# A nanobody against a PhnB-like domain-containing protein

The starting design was a 119-residue nanobody (VHH) that sat against a helix of its target, a PhnB-like domain-containing protein, and reached onto the adjoining strand and loops. All structures and binding changes here were computed, not measured.

Target sequence: MKVRPYLTFNGQCQEAIDLYSNAFRTKASLIMRFSDLPENPKMVIPDSQKDWILQATIPFGDDYMRLSDCGGDHPLNEVPTERIAINVECSVEEVEYAFAVLSEEGEVGISLQETFFSPCHGVVFDKFGVMWNFVAQ

Starting design: EVQLVESGGGVVQPGGSLRLSCAASGSISSNNLVAWYRQAPGKQRELVALIGRYGSTDSADSVKGRFTISRVNAKDTVYLQMNSLRPEDTALYYCYMLRNGNSRGSKYWGQGTLVTVSS

A model of the two together, with the target as the first chain:
């Protein structure tokens, strides 16, 4: 059994892919858009959603996460939550780089600091309200 | 509270060099993360280089090997040495600081200094 993050957006998924590709210096793969689906007279894709992300994968070394836009007429509830954070374990340099990028339009929850369990720990909420917990090794 | 003031921008030919300075009106300690961002016309703001709390440095792939960040804490100043400048480096350059602390974090921006690389 494996458990991995899956992030969902209201048409901002490409912007999120760009942000996370920059923050983690990685490239998304397997990007599929709603316009890549075969045309179906019974399921017309609105023009505003044709470029939305049906699914994409962002690799993190041997790990990954997936992202999509919530298509159709069912917008996500975008109420922020602090119950879930994406936990990132990496080098001090990787933490500092990603934290700088994510904090630019985001909000710092815990400033980068040394703790008894990590040489560099911090918490940031990105511009989409996604909570990131960084723990350098 | 910290105010950041950038200087050293200007017009330079391709292949030229410039040195940007970011002076703080409050103390810059080694515990703070300091960075340079840039924003070209019509583009999103992007991280260029950073200097971490223990003096380690990093930079975006687009400027790696050409730009060097440093700081002098006694002067409360951070520098960006820009070498081998290219037209695509034309942007407004911002100083950015993340203050270390126990409270919800403080982030500070300078007003920006313009760098133009043209023949």
């Amino acid at each position: 059994m494996k458990v991995r993050p899956y992030l969902t957006f209201n048409g901002q998924c490409q912007e999120a892919i760009d942000l996370y590709s920059n923050a983690f210096r990685t490239k998304a793969s397997l990007i599929m858009r709603f316009s890549d689906l075969p045309e179906n007279p019974k399921m017309v894709i609105p023009d505003s959603q044709k470029d939305w992300i049906l699914q994409a994968t962002i690799p993190f070394g041997d790990d990954y996460m997936r992202l999509s836009d919530c298509g159709g007429d069912h917008p996500l509830n975008e109420v922020p939550t602090e119950r879930i954070a994406i936990n990132v374990e990496c080098s001090v340099e990787e933490v500092e780089y990603a934290f700088a990028v994510l904090s630019e339009e985001g909000e710092v929850g815990i400033s980068l600091q040394e703790t008894f369990f990590s040489p560099c720990h911090g918490v940031v909420f990105d511009k989409f309200g996604v909570m990131w917990n960084f723990v350098a090794q | 509270e910290v105010q950041l003031v950038e200087s050293g921008g200007g017009v330079v030919q391709p292949g030229g060099s410039l040195r940007l300075s970011c002076a703080a009106s409050g103390s810059i300690s080694s515990n703070n993360l300091v960075a340079w961002y840039r924003q070209a016309p019509g583009k999103q703001r992007e991280l260029v280089a950073l200097i971490g709390r223990y003096g380690s440095t990093d930079s975006a792939d687009s400027v790696k090997g050409r730009f060097t960040i440093s700081r002098v804490n006694a002067k409360d100043t951070v520098y960006l040495q820009m070498n081998s400048l290219r037209p695509e480096d034309t942007a407004l350059y911002y100083c950015y600081m993340l203050r270390n602390g126990n409270s919800r974090g403080s982030k500070y921006w300078g007003q920006g200094t313009l760098v133009t690389v043209s023949s």

Residues are numbered sequentially along each chain, not by an antibody scheme. The binder's L33, L47, L50 and L98 covered the helix at target E96, Y97, F99 and V101, while framework residues Y37, R45 and W109 gathered around target E104. CDR3 made backbone hydrogen bonds to target V108, S111 and Q113, and CDR2 spanned the surface from target R25 to P119.

## CDR2 beside target R25

With D58N installed, the nanobody was predicted to be a better binder. Binder D58 had formed a salt bridge with target R25 and rested on target Y97. Asparagine kept the Y97 contact, hydrogen-bonded to R25, and added a hydrogen bond and packing with target E93. Elsewhere, binder R53 lost its bond to target P119, and binder R104 its salt bridge to target E82. Removing a negative charge near E93 may have outweighed these losses. D58N entered the working design.

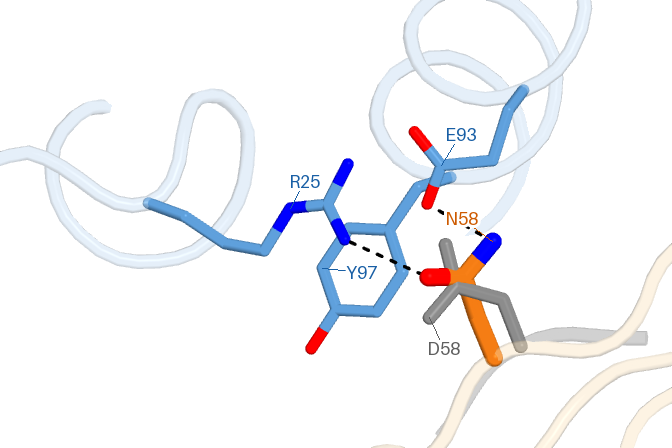
D58N with target R25, E93 and Y97, showing the old side chain in gray, the new one in orange and target residues in blue. Each close-up shows one of several predicted models, with close polar atoms joined by dashes; the description keeps to bonds found in a majority of the models.

## Around the target helix

The L50F/L98H pair was predicted to reduce affinity sharply. Binder L50 had lain against target E96 and Y97, and binder L98 against target F99. The mutant could not be placed reliably, so its contacts are unknown. Rigid rings may have fitted the helix less well than leucines, but neither mutation was tested alone. Both leucines stayed.

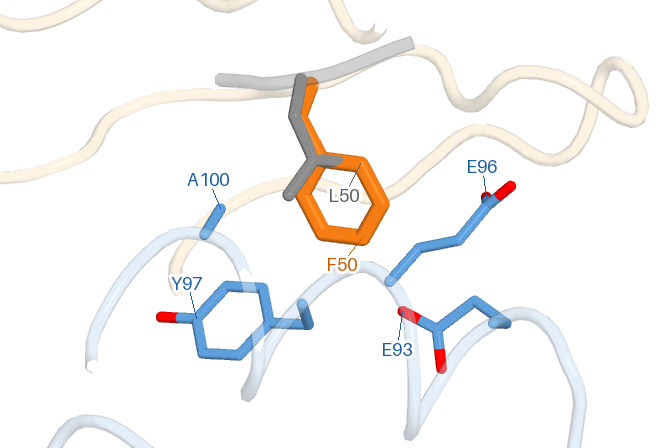
L50F with target E93, E96, Y97 and A100.

Following V34M/S56R, modelled binding was greatly reduced. Binder V34 had made no consistent contact with the target, whereas binder S56 had hydrogen-bonded to target E96. No dependable arrangement emerged for the mutant. Arginine could have disrupted that short-range bond, or methionine could have disturbed the nanobody's own packing. The pair was dropped.

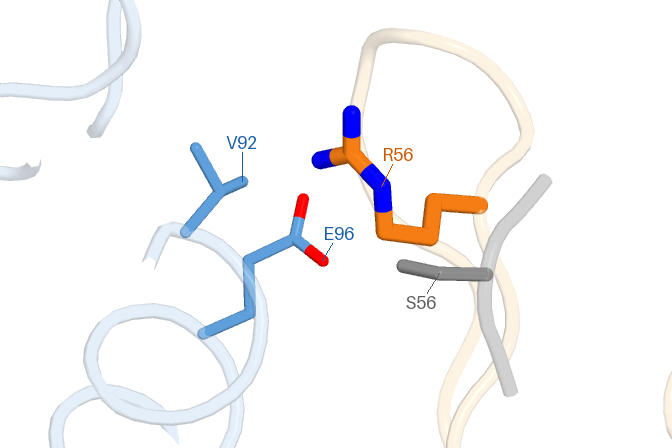
S56R with target V92 and E96.

In the computational screen, L33F was predicted to weaken binding severely. This CDR1 leucine had rested against target E96, and with phenylalanine the binder's position became uncertain. Since both side chains are hydrophobic, size or shape was the likelier problem. Leucine was retained.

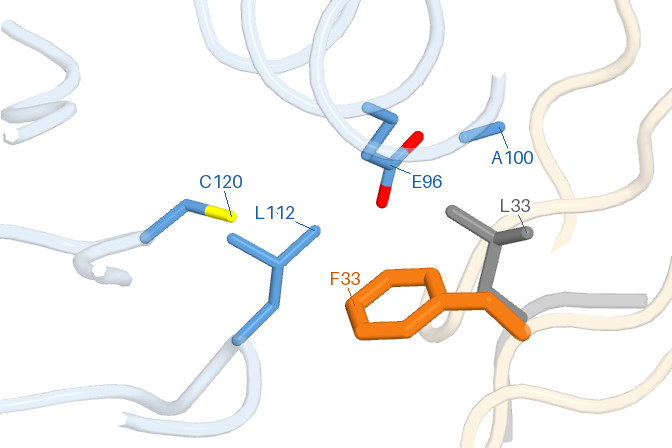
L33F with target E96, A100, L112 and C120.

## CDR2 and CDR3 between the helix and the target loops

With R99K in place, the nanobody was expected to bind more tightly. Both arginine and lysine hydrogen-bonded to target S111 through their backbone, and both carry a positive charge, so the local contacts do not explain the gain. Farther away, target R25 acquired a hydrogen bond from the backbone of binder S59 and a salt bridge with binder D61, perhaps reflecting a small shift in seating. R99K joined D58N in the working design.

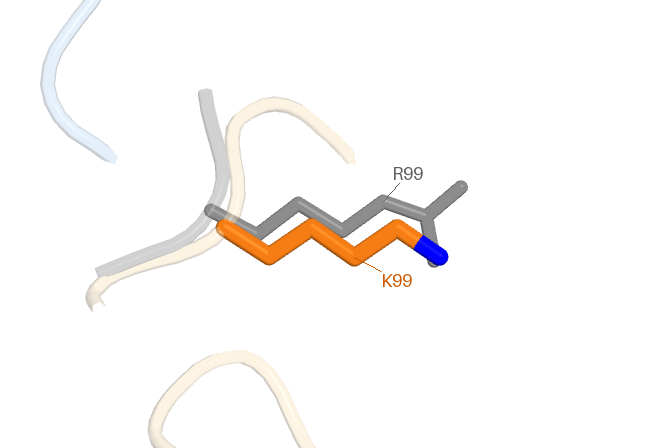
R99K, with no target residue near enough to be drawn.

The R53S/Y54N pair greatly lowered the predicted affinity. Binder R53 had bonded through its backbone to target E96 and had also hydrogen-bonded to the backbone of target L112, while binder Y54 had bonded to target E114. The mutant had no well-defined placement. Two shorter polar side chains may have been unable to reach this target loop, although their effects could not be separated. Neither was kept.

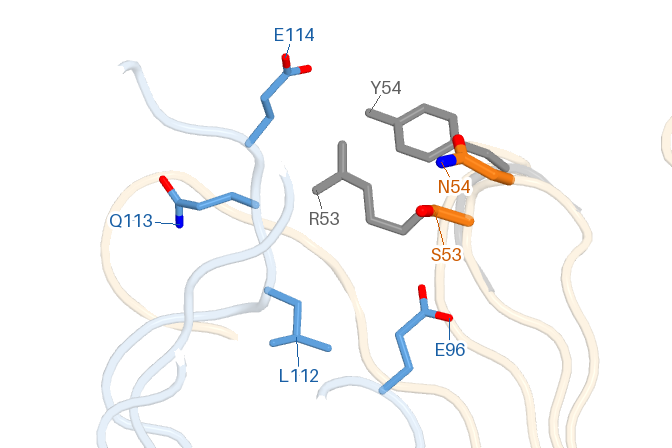
R53S/Y54N with target E96, L112, Q113 and E114.

Following S56R alone, computed binding was much weaker. Serine's hydrogen bond to target E96 gave way to arginine lying against target E93, with no salt bridge, and binder S59 and D61 let go of target R25. A positive charge near glutamates evidently did not guarantee a useful pairing. S56R could therefore have accounted for the earlier V34M/S56R result, though the effect of V34M remained unknown. Serine stayed.

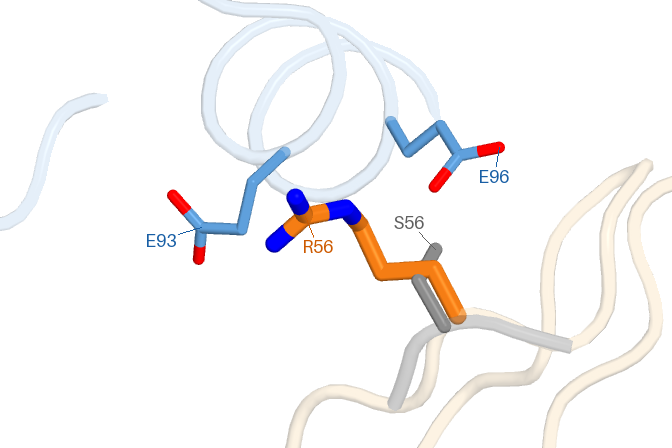
S56R with target E93 and E96.

In the screen, the binder mutations R53L/S103R were predicted to strengthen binding greatly. Leucine preserved the backbone hydrogen bond to target E96 and replaced arginine's bond to the target L112 backbone with packing against target L112 and Q113. Next door, binder Y54 left target E114, settled against target V92 and P119, and hydrogen-bonded to the P119 backbone. In CDR3, binder S103 had only grazed target V108 and G109, and the arginine replacing it found no lasting partner.

The contacts suggest that better nonpolar packing by CDR2 drove the gain, but no design isolated either mutation. Both were carried forward, making the working design R53L/D58N/R99K/S103R.

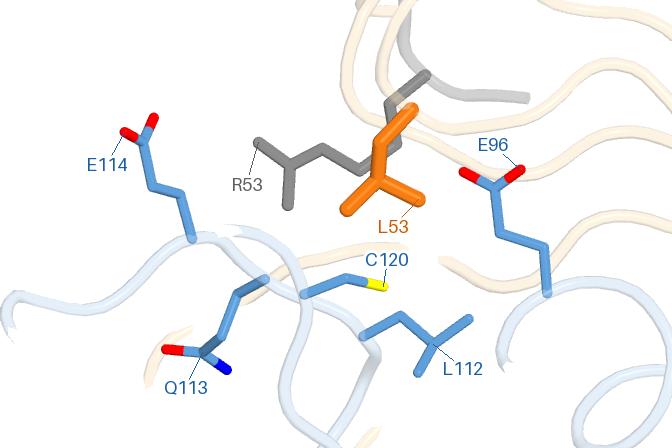
R53L with target E96, L112, Q113, E114 and C120.

With Y54E/Y96F installed, the nanobody was predicted to be a far poorer binder. Glutamate gave up the contacts of binder Y54 with target V92 and P119 and brought a negative charge close to target E114. Phenylalanine, lacking a hydroxyl, lost the hydrogen bond from binder Y96 to target S103. Binder L53 also came away from target Q113, and binder S59 and D61 from target R25, although some contacts formed elsewhere. Either mutation could have been costly, and both tyrosines were retained.

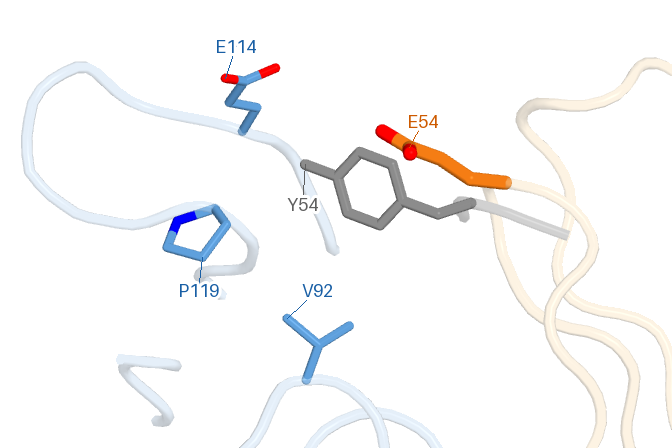
Y54E with target V92, E114 and P119.

The G52S/N102Y pair cut the modelled affinity substantially. Serine at binder position 52 brushed target E96, much as glycine had. Binder N102 had lacked a steady partner, and tyrosine only skimmed target I110 and Q113. Binder N58 regained contacts with target E93 that had lapsed in the working design, but binder L53 and Y54 lost packing against target Q113 and P119, respectively, and binder S59 lost its bond to target R25. CDR2 may have been displaced, though by which mutation was unclear. The pair was discarded.

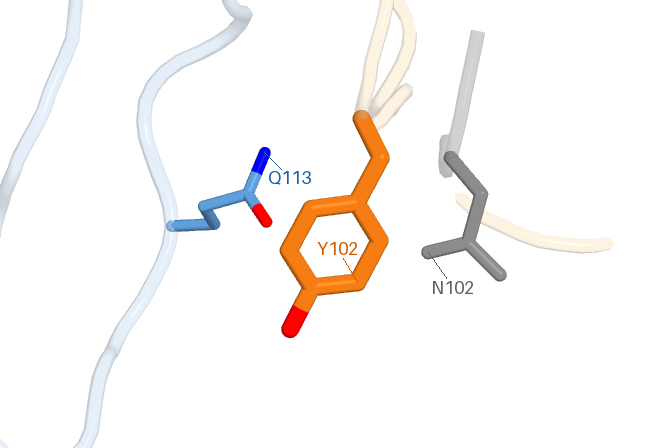
N102Y with target Q113.

## The surface around target E96

Following L33R, predicted binding fell steeply. Leucine's packing against target E96 disappeared, and arginine made only glancing contact with target L112 instead of pairing with the glutamate. Despite new contacts elsewhere, binder L53 lost target L112, binder Y54 lost target V92, and binder S59 lost target R25. The long, charged side chain probably disturbed the neighbouring CDR2 packing. The working design was unchanged.

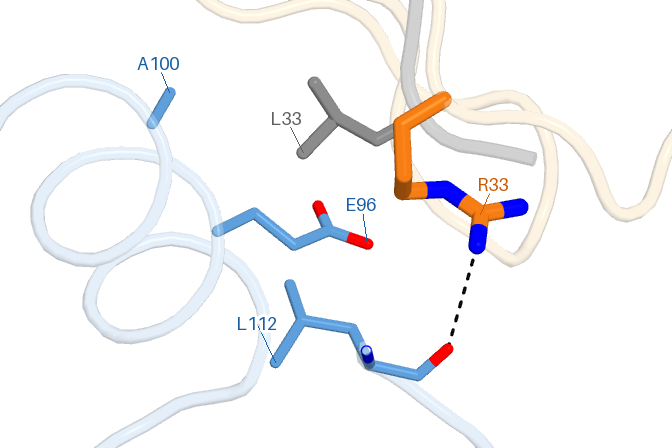
L33R with target E96, A100 and L112.

In the screen, S56D/Y96H was predicted to weaken binding markedly. Binder S56 by then made only light contact with target E93, and aspartate put a like charge beside target E96. Histidine scarcely reached target S103, to which binder Y96 had hydrogen-bonded. The links from binder S59 and D61 to target R25 also went, while binder N58 picked up target E93. Repulsion and the missing hydrogen bond were both plausible causes, and neither mutation was adopted.

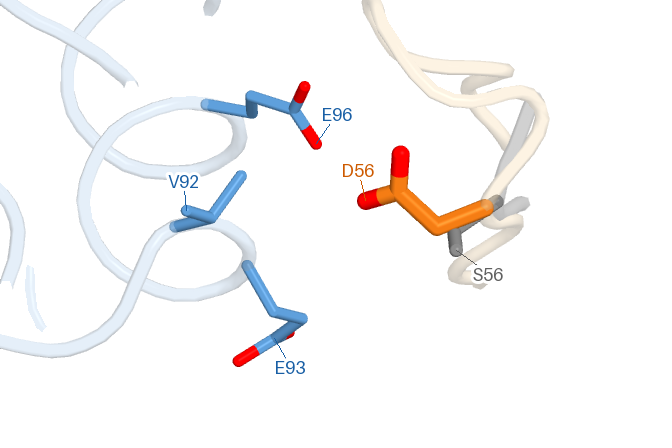
S56D with target V92, E93 and E96.

With L50I/S106T installed, the nanobody was expected to bind far less well. Isoleucine lay against target E96 and Y97 just as leucine had, and threonine lost only the faint contact of binder S106 with target S111. Binder L47 and L98 even gained packing against target A100 and S103, respectively. These contacts do not explain so large a drop. The pair was set aside.

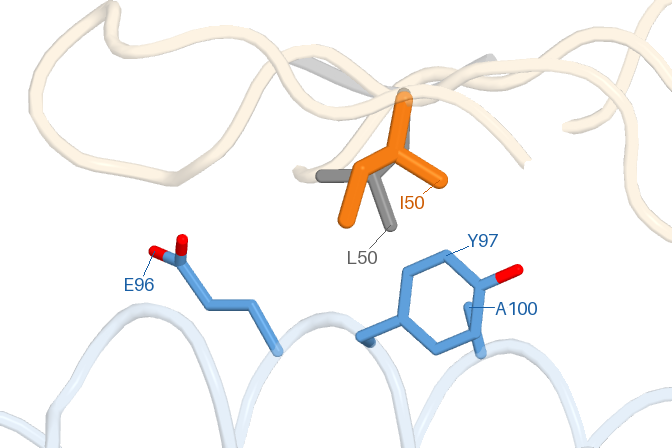
L50I with target E96, Y97 and A100.

The G52R mutation strongly reduced the computed affinity. Binder G52 had been in marginal contact with target E96, and the mutant yielded no trustworthy complex. There may have been little room for a side chain here, a reading consistent with G52S/N102Y. Glycine stayed.

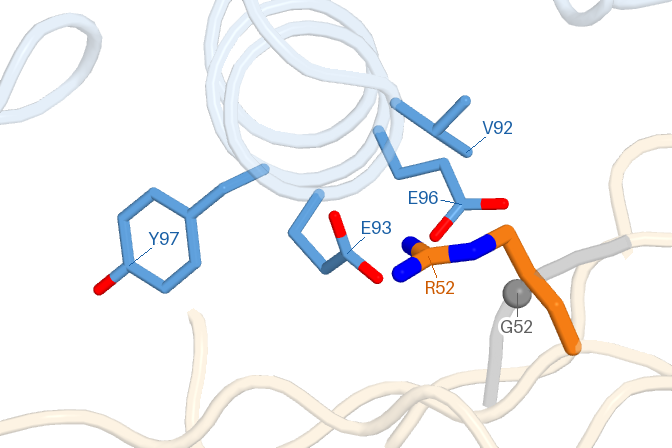
G52R laid onto the working design's pose, with target V92, E93, E96 and Y97.

Following L33G, modelled binding was much reduced. Glycine removed the side chain that had rested on target E96, and the binder could no longer be positioned with confidence. Taken with L33F and L33R, this suggested a space that needed filling without being overfilled. The mutation was not kept.

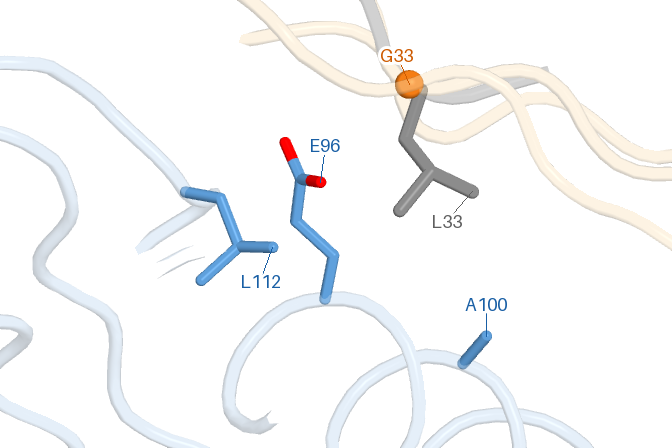
L33G with target E96, A100 and L112.

In the computational screen, L33E was predicted to weaken binding greatly. Glutamate still packed against target E96, but now one acidic side chain lay on another. Binder S59 and D61 lost target R25, although binder N58 gained contacts with target E93 and binder Y96 bonded to the target S103 backbone. Roughly matching leucine's size was apparently not enough, perhaps because burying a charge is costly. Leucine remained.

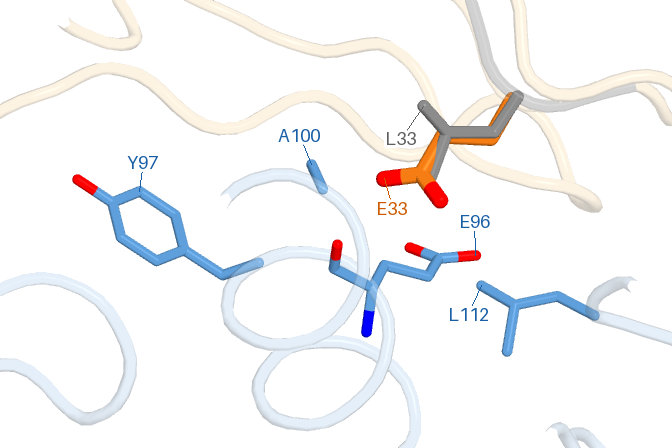
L33E with target E96, Y97, A100 and L112.

## The interface as a whole

The best design overall was R53L/D58N/R99K/S103R. It was predicted to bind far better than the starting design, and its interface was modelled with confidence.

Final design: EVQLVESGGGVVQPGGSLRLSCAASGSISSNNLVAWYRQAPGKQRELVALIGLYGSTNSADSVKGRFTISRVNAKDTVYLQMNSLRPEDTALYYCYMLKNGNRRGSKYWGQGTLVTVSS

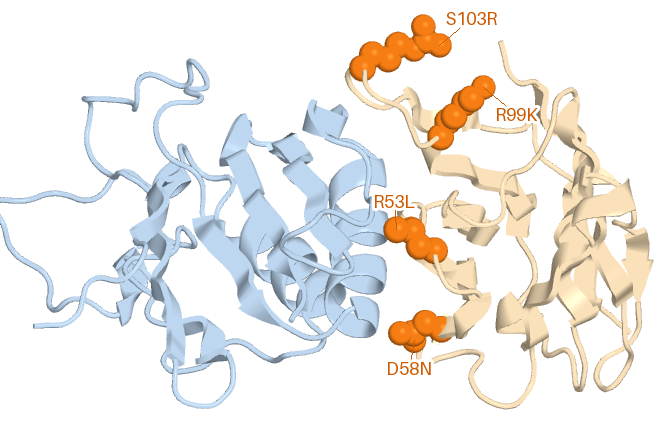
The whole final complex, with the target in pale blue, the binder in pale orange and side chains that differ from the start as orange spheres.

The predictions favor a binder that covers the target's acidic helix with well-fitted, uncharged side chains. Leucine at binder position 33 had the clearest support, outperforming aromatic, basic and acidic replacements as well as glycine. Single mutations also favored asparagine over aspartate at binder position 58, beside target R25 and Y97, and lysine over arginine at binder position 99.

Paired mutations support, less directly, binder L50 and L98 on the helix, binder L53 against target L112 and Q113, and tyrosines at binder positions 54 and 96, hydrogen-bonded to target P119 and S103. Binder R103 had no evident role at the interface. Binder Y37, R45, K107 and W109 around target E104, and the salt bridges from binder D61 and R104 to target R25 and E82, also carried the modelled interface but were never varied.

The predictions argue against enlarging binder G52 or S56, against placing acidic residues near target E93, E96 or E114, and against adding arginine at binder positions 33, 52 or 56 merely because glutamates lie opposite.